# Reading a minibinder interface on a GntR-type protein

The binder covers a surface where several target helices and their neighbouring loops present aromatic and aliphatic side chains, interspersed with polar and charged ones. The target is an HTH gntR-type domain-containing protein, and the binder is a helical miniprotein of 83 residues.

Target sequence: MENALLCDDIYKILEDEIVSLKIRPGETLSENSLCKRFSVSRTPVRSVLQRLQQNRFVQIIPHKETIVTPIDLDIASQLIYQRVAVETMILRDFVKTCTPTDVARVRYAMQLLEEAAADVAEPEHFDINNFLSKDLEMHKIWFRATNKMFLWETLIRPQPDYSRFIRLDIMGAKNVPDVLSDHERMIEIIDSKDVDAIEGIMTHHLFGGVRRLGGQLFSEEYRDFFLQKNL

Starting binder: MNLNIDTDSPEAYEELEEFMDYYLPGESEEQRFFFAANMNSSKELYKLVLLLWRRRASLSPEQRAAIARAFQAMVEELERANR

The predicted pose of the binder on its target:
């Protein structure tokens, strides 16, 4: 027999489904359907939906419906800027202090990332979640090695605009080779201790999602995922 | 007027890239991200940019220079907002 889920568990499930685009921008969330799905009353469902709204994953429209928010690229760009600024400093510090063991960890993480990318030519077998996980694990190494794990957790915390945008970036299978190439460049910079190149590669890598998505950003399929402004 | 521009086509995005290369030379990945994000957020603005690019041969040198100055000023204003 299934037990009633705690509000935190329901929140996390819905957050993950929104971030992974299993629940898409513009989709409606029904209180009745959620109560049935999770076998809970309306009170915990309403609490979860209000928390999702506070974190900007949904908008609750009184007496109508709850709608998953569109992706705001202005907010996403600012969060990308934040990540470039922080990771540039962190990787600069890592390059100055890394041990051969640290470098070996980075190389192993690159190997795992390449393995996760091996199925990209077979879209039915490509595991986006696994690829994104391996990508993040490589970046995490220099945060851990420089004792900045709190900053790392802050940067990668699920967020409606940036988290969904990076998901879209990877869903285009042809984008994976560019991502791998950027990570190979990071390894070259680490090996050569070329600290002056760090900001350039971080900017190119982290802001590159528009270039990689290209025309898909403007397609009928994806355009309505994004916030449209009345100007 | 009614603009019959197919914004979904790969050609449309290639034209946007050509537009950015011509009017925003030397812009960083961040600046190109920001410009493309603004085109994404307004279908009307995107169509206007594509129309200007497609019609560029029929524009006078004075008109092309005025467009270049306007977009360069727009980029500078957007960068000032991000400082």
């Amino acid at each position: 027999m299934e037990n009633a889920l705690l509000c935190d568990d329901i929140y996390k499930i819905l957050e993950d489904e929104i971030v992974s685009l299993k629940i898409r921008p513009g989709e409606t969330l029904s209180e009745n359907s959620l109560c049935k799905r999770f076998s809970v009353s309306r009170t915990p469902v309403r609490s979860v939906l209000q928390r999702l709204q506070q974190n900007r994953f949904v908008q609750i429209i009184p007496h109508k419906e709850t709608i998953v928010t569109p992706i705001d690229l202005d907010i996403a760009s600012q969060l990308i800027y934040q990540r470039v600024a922080v990771e540039t400093m962190i990787l600069r510090d890592f390059v100055k202090t890394c041990t051969p063991t640290d470098v070996a960890r980075v190389r192993y993480a690159m190997q795992l990332l390449e393995e996760a990318a091996a199925d990209v030519a077979e879209p039915e077998h490509f595991d986006i979640n696994n690829f994104l996980s391996k990508d993040l694990e490589m970046h995490k190494i220099w945060f851990r090695a420089t004792n900045k794990m709190f900053l790392w957790e802050t940067l990668i915390r699920p967020q409606p605009d940036y988290s969904r945008f990076i998901r879209l970036d990877i869903m285009g299978a042809k984008n994976v080779p560019d991502v791998l190439s950027d990570h190979e460049r990071m390894i070259e910079i680490i090996d050569s201790k070329d600290v002056d190149a760090i900001e350039g590669i971080m900017t190119h890598h982290l802001f590159g999602g528009v270039r990689r998505l290209g025309g898909q950003l403007f397609s009928e399929e994806y355009r309505d995922f994004f916030l449209q402004k009345n100007l | 007027m009614n603009l019959n521009i197919d914004t979904d086509s790969p050609e449309a995005y290639e034209e946007l890239e050509e537009f950015m290369d011509y009017y925003l030379p030397g812009e960083s990945e961040e600046q190109r991200f920001f410009f493309a994000a603004n085109m994404n957020s307004s279908k009307e603005l995107y169509k206007l940019v594509l129309l200007l690019w497609r019609r560029r041969a029929s524009l006078s040198p004075e008109q092309r220079a005025a467009i270049a100055r306007a977009f360069q000023a727009m980029v500078e204003e957007l960068e000032r907002a991000n400082r």

Binder helix 2 supplies much of the interface, with F33 lying against target I80, F165, F207 and V210. Helices 1 and 3 join it around target F218.

Every structure, gain, loss and tie described here is computed rather than measured. Each round alters the parent sequence, meaning the best design so far, and only substitutions from an improved variant are carried forward.

## E29R and M39L

Would you expect E29R with M39L to improve, impair or maintain binding? The prediction is that they impair it.

Binder E29 forms a salt bridge with target R211 and a hydrogen bond with H204, while binder M39 rests on target F218. Arginine would bring like charges together, a plausible cost, but the variant cannot be placed reliably and either substitution could be responsible.

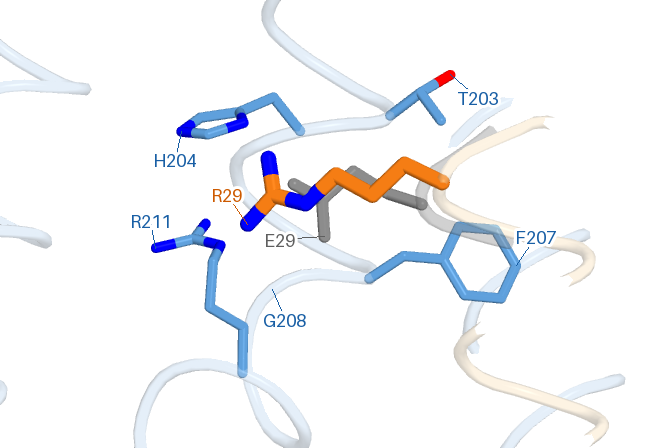
E29R is overlaid on the parent pose, with the old side chain gray, the new one orange and target residues including H204 and R211 blue. Dashes in these pictures mark polar contacts in a single prediction; a bond that most other predictions lack is treated as absent in the text.

## L16G, E30D and N40V

Are L16G, E30D and N40V together good or bad for binding? Bad, according to the model.

In the parent, binder L16 meets target F218, E30 meets target Y81 and F207, and N40 sits among target L73, L217, F218 and F226. The new arrangement is uncertain. Glycine removes a side chain and may loosen helix 1, but the individual effects cannot be separated.

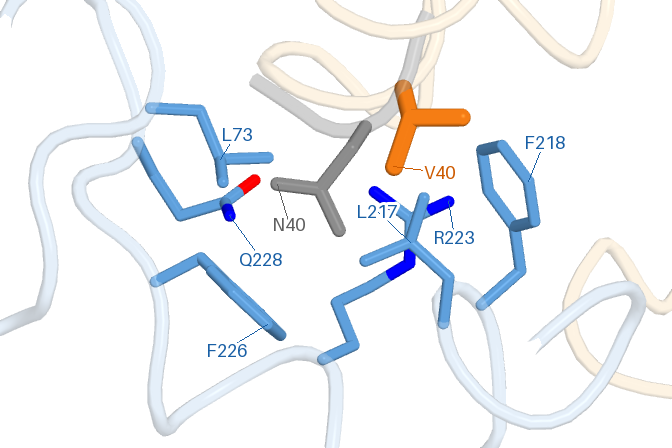
N40V is overlaid on the parent pose beside target L73, L217, F218 and F226.

## A37L and N40W

Suppose A37L and N40W enter the binder: what happens to binding? It is expected to weaken.

Binder A37 and N40 both touch target L73. Enlarging them together may overcrowd that spot, although no dependable structure shows this.

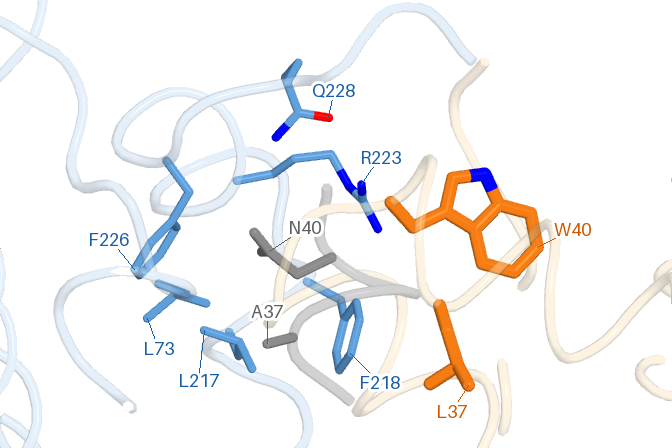
N40W and A37L are overlaid on the parent pose near target L73, F218 and F226.

## N40M, S41I and Y46L

Do N40M, S41I and Y46L disrupt association with the target? Yes, the modelled association suffers.

Binder N40 and S41 hydrogen-bond to the backbone of target L217 and K229, respectively, and binder Y46 leans on target F218. With all of them altered and the new contacts unresolved, the cause stays open.

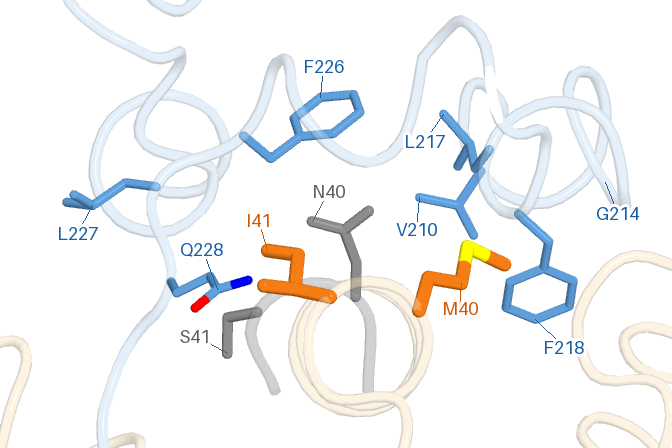
N40M and S41I appear with target L217, F218, F226 and L227.

## A37W

Does A37W strengthen or weaken the complex? It weakens the predicted complex.

The methyl group of binder A37 fits against target L73. The variant has no convincing placement, and a reasonable inference is that tryptophan needs more room than this site offers.

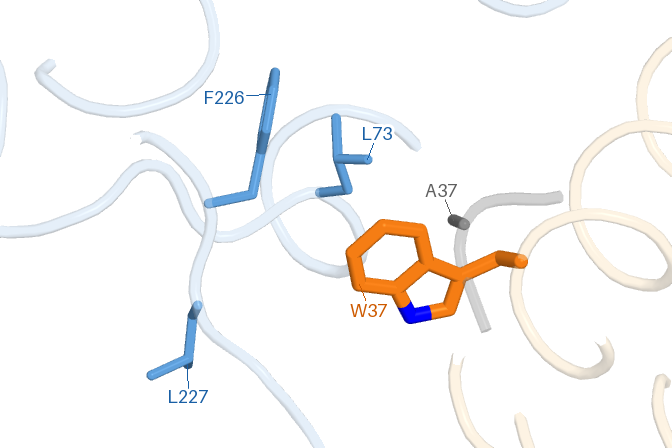
A37W appears with target L73, F226 and L227.

## M39P

Is M39P affinity-enhancing, affinity-reducing or affinity-neutral? It is computed to be affinity-reducing.

Binder M39 touches target F218 from within helix 2. Proline lacks a backbone amide hydrogen and may distort that helix, though its own contacts are uncertain.

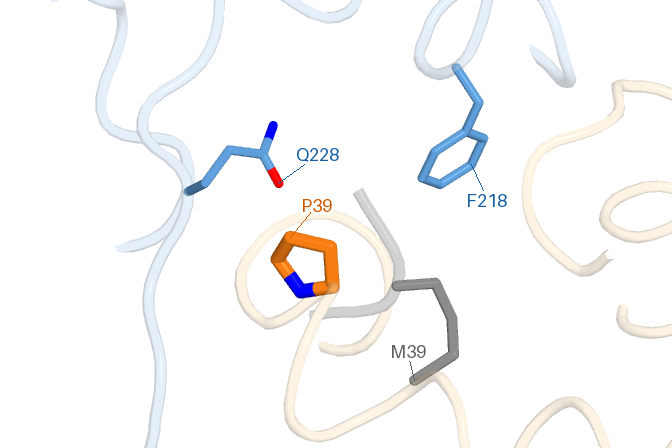
M39P appears with target F218 and Q228.

## M39I

Will M39I improve, impair or maintain binding? It likely impairs it, by the computed estimate.

Isoleucine is still hydrophobic, yet yields no trustworthy bound structure. Methionine's flexible, unbranched chain may reach target F218 more easily, which would also fit the leucine and proline variants.

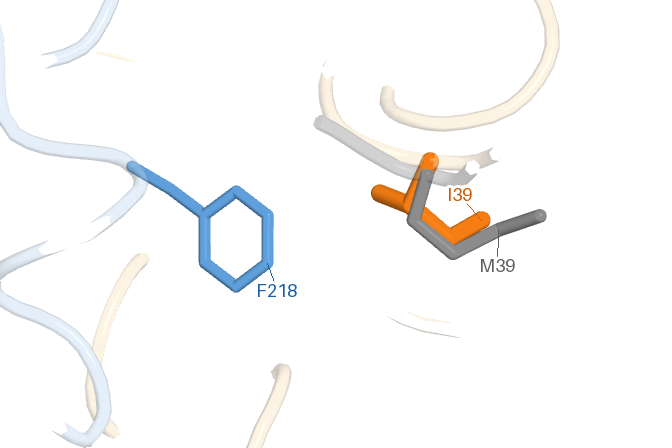
M39I appears beside target F218.

## D8S and N40V

Is the pairing of D8S and N40V good or bad for binding? Good, in the prediction, and both join the parent sequence.

Binder D8 lies near the similarly charged target E220. Serine removes that repulsion, giving up a hydrogen bond and only grazing the loop. Binder V40 loses hydrogen bonds to target L217 and R223 but stays among L73, L217, F218 and F226, nonpolar surroundings that should suit it. Binder F34 also settles against target S77.

Either substitution could drive the gain. N40V also belongs to an earlier, poorer variant, so a group's result is no verdict on each member.

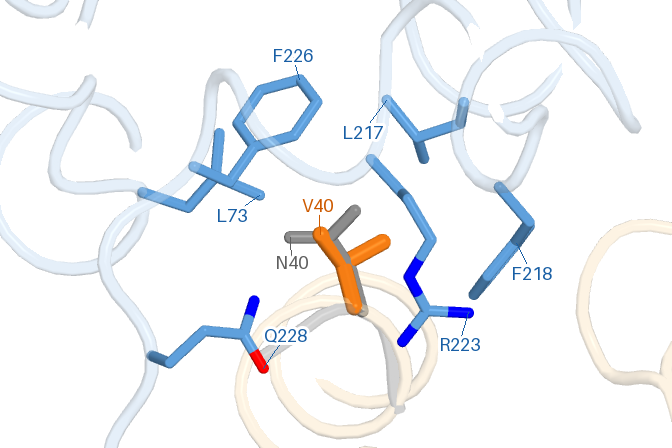
N40V appears with target L73, L217, F218 and F226.

## F34V and S42W

What happens to binding if F34V and S42W are introduced? Little change is predicted, so neither is kept.

Binder V34 retains only a slight contact with target S77, while W42 lies more fully against target K229, N230 and L231 than serine does. These changes may cancel, or both may be unimportant.

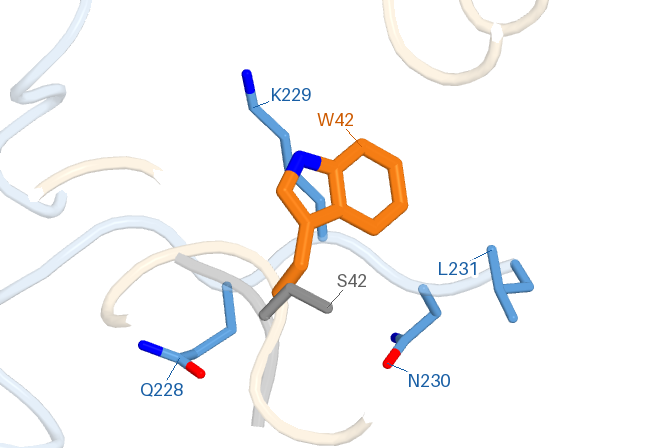
S42W appears with target K229, N230 and L231.

## E30F

Does E30F disrupt the binder's association? Yes, and the predicted disruption is severe.

Binder E30 lies against target Y81 and F207. Such aromatic neighbours might seem to welcome phenylalanine, but no reliable complex emerges. The rigid ring may fit poorly where glutamate can bend.

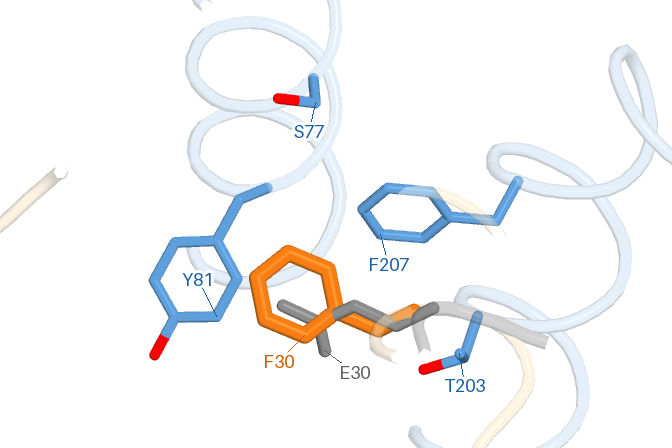
E30F appears with target Y81 and F207.

## Y13K and A37G

Do Y13K and A37G strengthen or weaken the complex? They weaken it greatly in the model.

Binder Y13 covers target G214, G215 and F218, and binder A37 touches target L73. Glycines leave backbone accessible to a flat ring, so losing tyrosine may hurt, as may losing alanine's methyl group. The new geometry is too uncertain to tell.

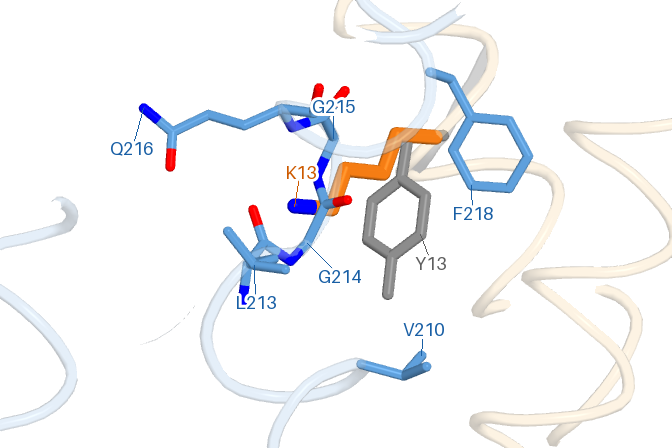
Y13K is overlaid on the parent pose near target G214, G215 and F218.

## F34R

Would you class F34R as enhancing, reducing or neutral for affinity? It enhances predicted affinity and enters the parent sequence.

Binder R34 only brushes target S77, where phenylalanine makes fuller contact, while binder E29 gains contact with target T203. The contacts at position 34 do not explain the improvement.

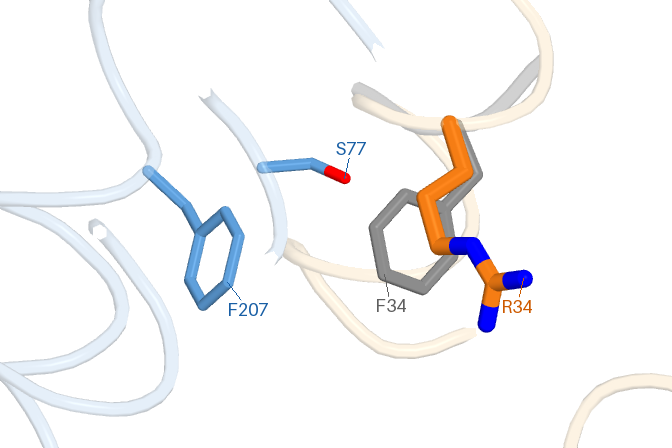
F34R appears with target S77 and F207.

## Y13A, E29Q and S41E

Do you expect Y13A, E29Q and S41E to improve, impair or maintain binding? They are predicted to impair it sharply.

The binder loses its ring over target G214 and G215 and its charge opposite target R211. It also replaces S41, which now hydrogen-bonds to the backbone of target L227. Without a credible new structure, any of these could matter.

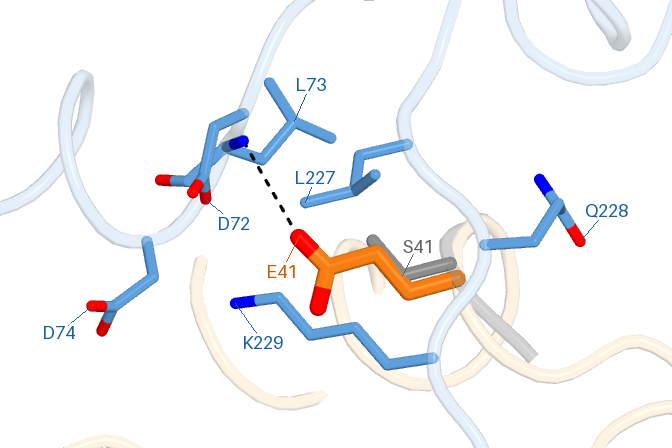
S41E appears with target D72, L227 and K229.

## S41Q

Is S41Q good or bad for binding? Neither, as modelled, so the parent keeps serine.

Binder Q41 reaches target D72 and L73, trading a hydrogen bond to the L227 backbone for one to the L73 backbone. Its main-chain bond with target K229 persists, and the exchange appears roughly even.

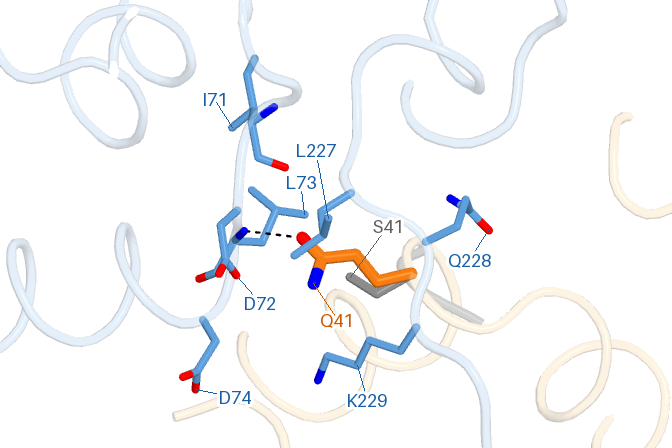
S41Q appears with target D72, L73, L227 and K229.

## R34L, N38R and S41Q

Suppose R34L, N38R and S41Q arrive together: how does binding respond? It is expected to improve greatly, and all three are carried forward.

Binder Q41 again reaches the target L73 backbone and now also hydrogen-bonds to D72. Binder L34, like arginine, skims target S77, and R38 grazes target L231 where asparagine has no lasting contact. Elsewhere, binder A36 meets target V210 and binder N82 hydrogen-bonds to target S77, while binder E30 leaves target Y81.

Since S41Q alone is neutral, the gain seems to need at least one companion, perhaps through a shift in how the binder sits.

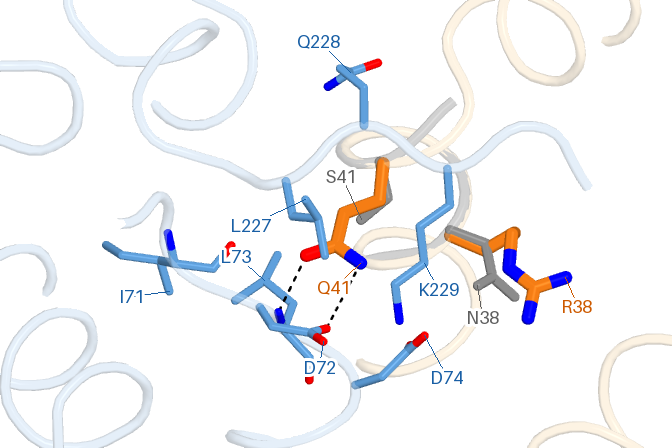
S41Q and N38R appear with target D72, L73, D74 and K229.

## F33V, A36E and Q41F

Do F33V, A36E and Q41F disrupt association? Yes, heavily, in the calculation.

No clear binding geometry results, and each has a plausible cost. Valine shrinks binder F33's broad hydrophobic contact, glutamate puts charge beside target V210, and phenylalanine cannot make glutamine's side-chain hydrogen bonds to target D72 and L73.

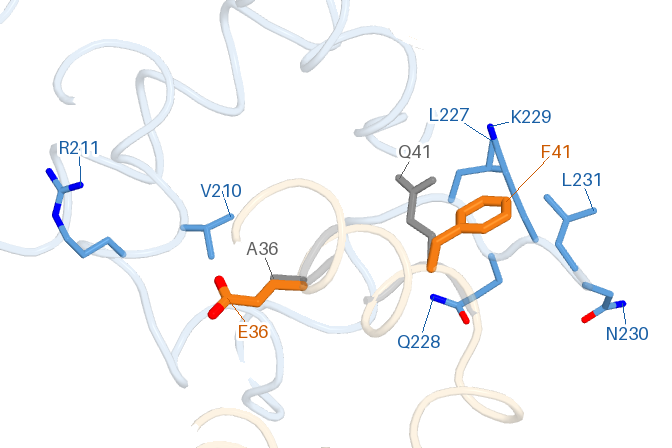
Q41F and A36E are overlaid on the parent pose near target V210, L227 and K229.

## E29K and Q41V

Do E29K and Q41V make the complex stronger or weaker? Weaker, by prediction.

Binder K29 still touches target H204 but loses the hydrogen bond, and faces target R211 with a like charge. Binder V41 keeps the main-chain bond to target K229 but loses D72 and L73. A new salt bridge from binder R38 to target D74 apparently does not compensate.

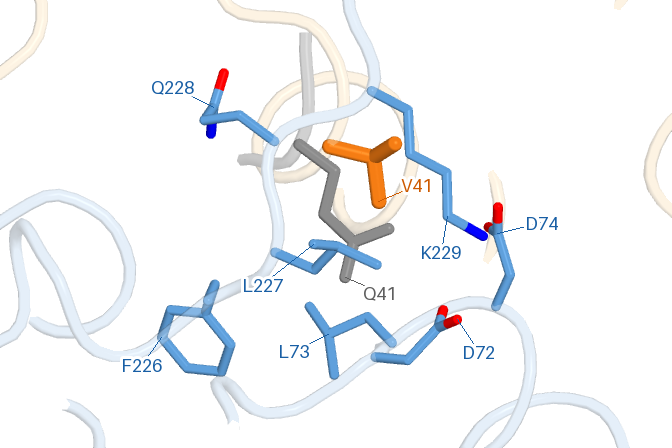
Q41V appears with target D72, L73 and K229.

## S8F and S42F

Are S8F and S42F together affinity-enhancing, affinity-reducing or affinity-neutral? They are modelled as strongly affinity-reducing.

Binder position 8 moves from target S219 to R223, and F42 lies against target K229, N230 and L231, a stretch serine hardly reaches. Binder N82 loses its hydrogen bond to the target S77 backbone. These changes do not readily explain so large a drop.

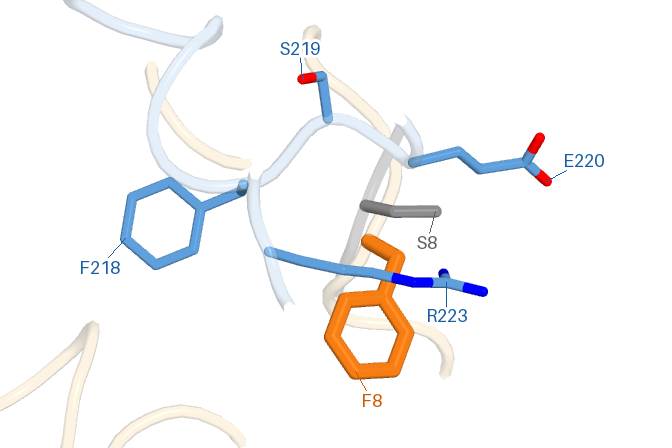
S8F appears with target S219, E220 and R223.

## What this target wants from a binder

The best design carries D8S, F34L, N38R, N40V and S41Q, and its predicted binding ranks far above that of the start.

Best sequence: MNLNIDTSSPEAYEELEEFMDYYLPGESEEQRFLFAARMVQSKELYKLVLLLWRRRASLSPEQRAAIARAFQAMVEELERANR

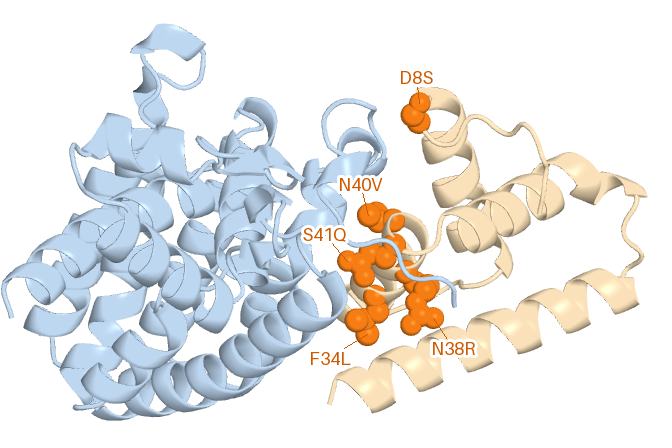
The whole final complex shows the target in pale blue and the binder in pale orange, with side chains that differ from the start as orange spheres.

The predictions favor a hydrophobic centre: an aromatic binder F33 against target I80, F165, F207 and V210, and binder Y13, L16, an unbranched M39 and Y46 around target F218. Compact nonpolar side chains complete it at binder positions 36, 37 and 40.

Around that centre, they favor an acidic binder E29 facing target H204 and R211, glutamate at 30, and a small, uncharged residue at 8 near target E220. Glutamine at 41 offers hydrogen bonds to target D72 and L73, though a gain appears only alongside binder L34 and R38. Position 34 accepts varied chemistry.

They argue most directly against tryptophan at 37, proline or isoleucine at 39 and phenylalanine at 30. Positive charge at 29, bulk at 8 and loss of the rings at 13 or 33 also look unfavorable, though that evidence comes only from combined substitutions.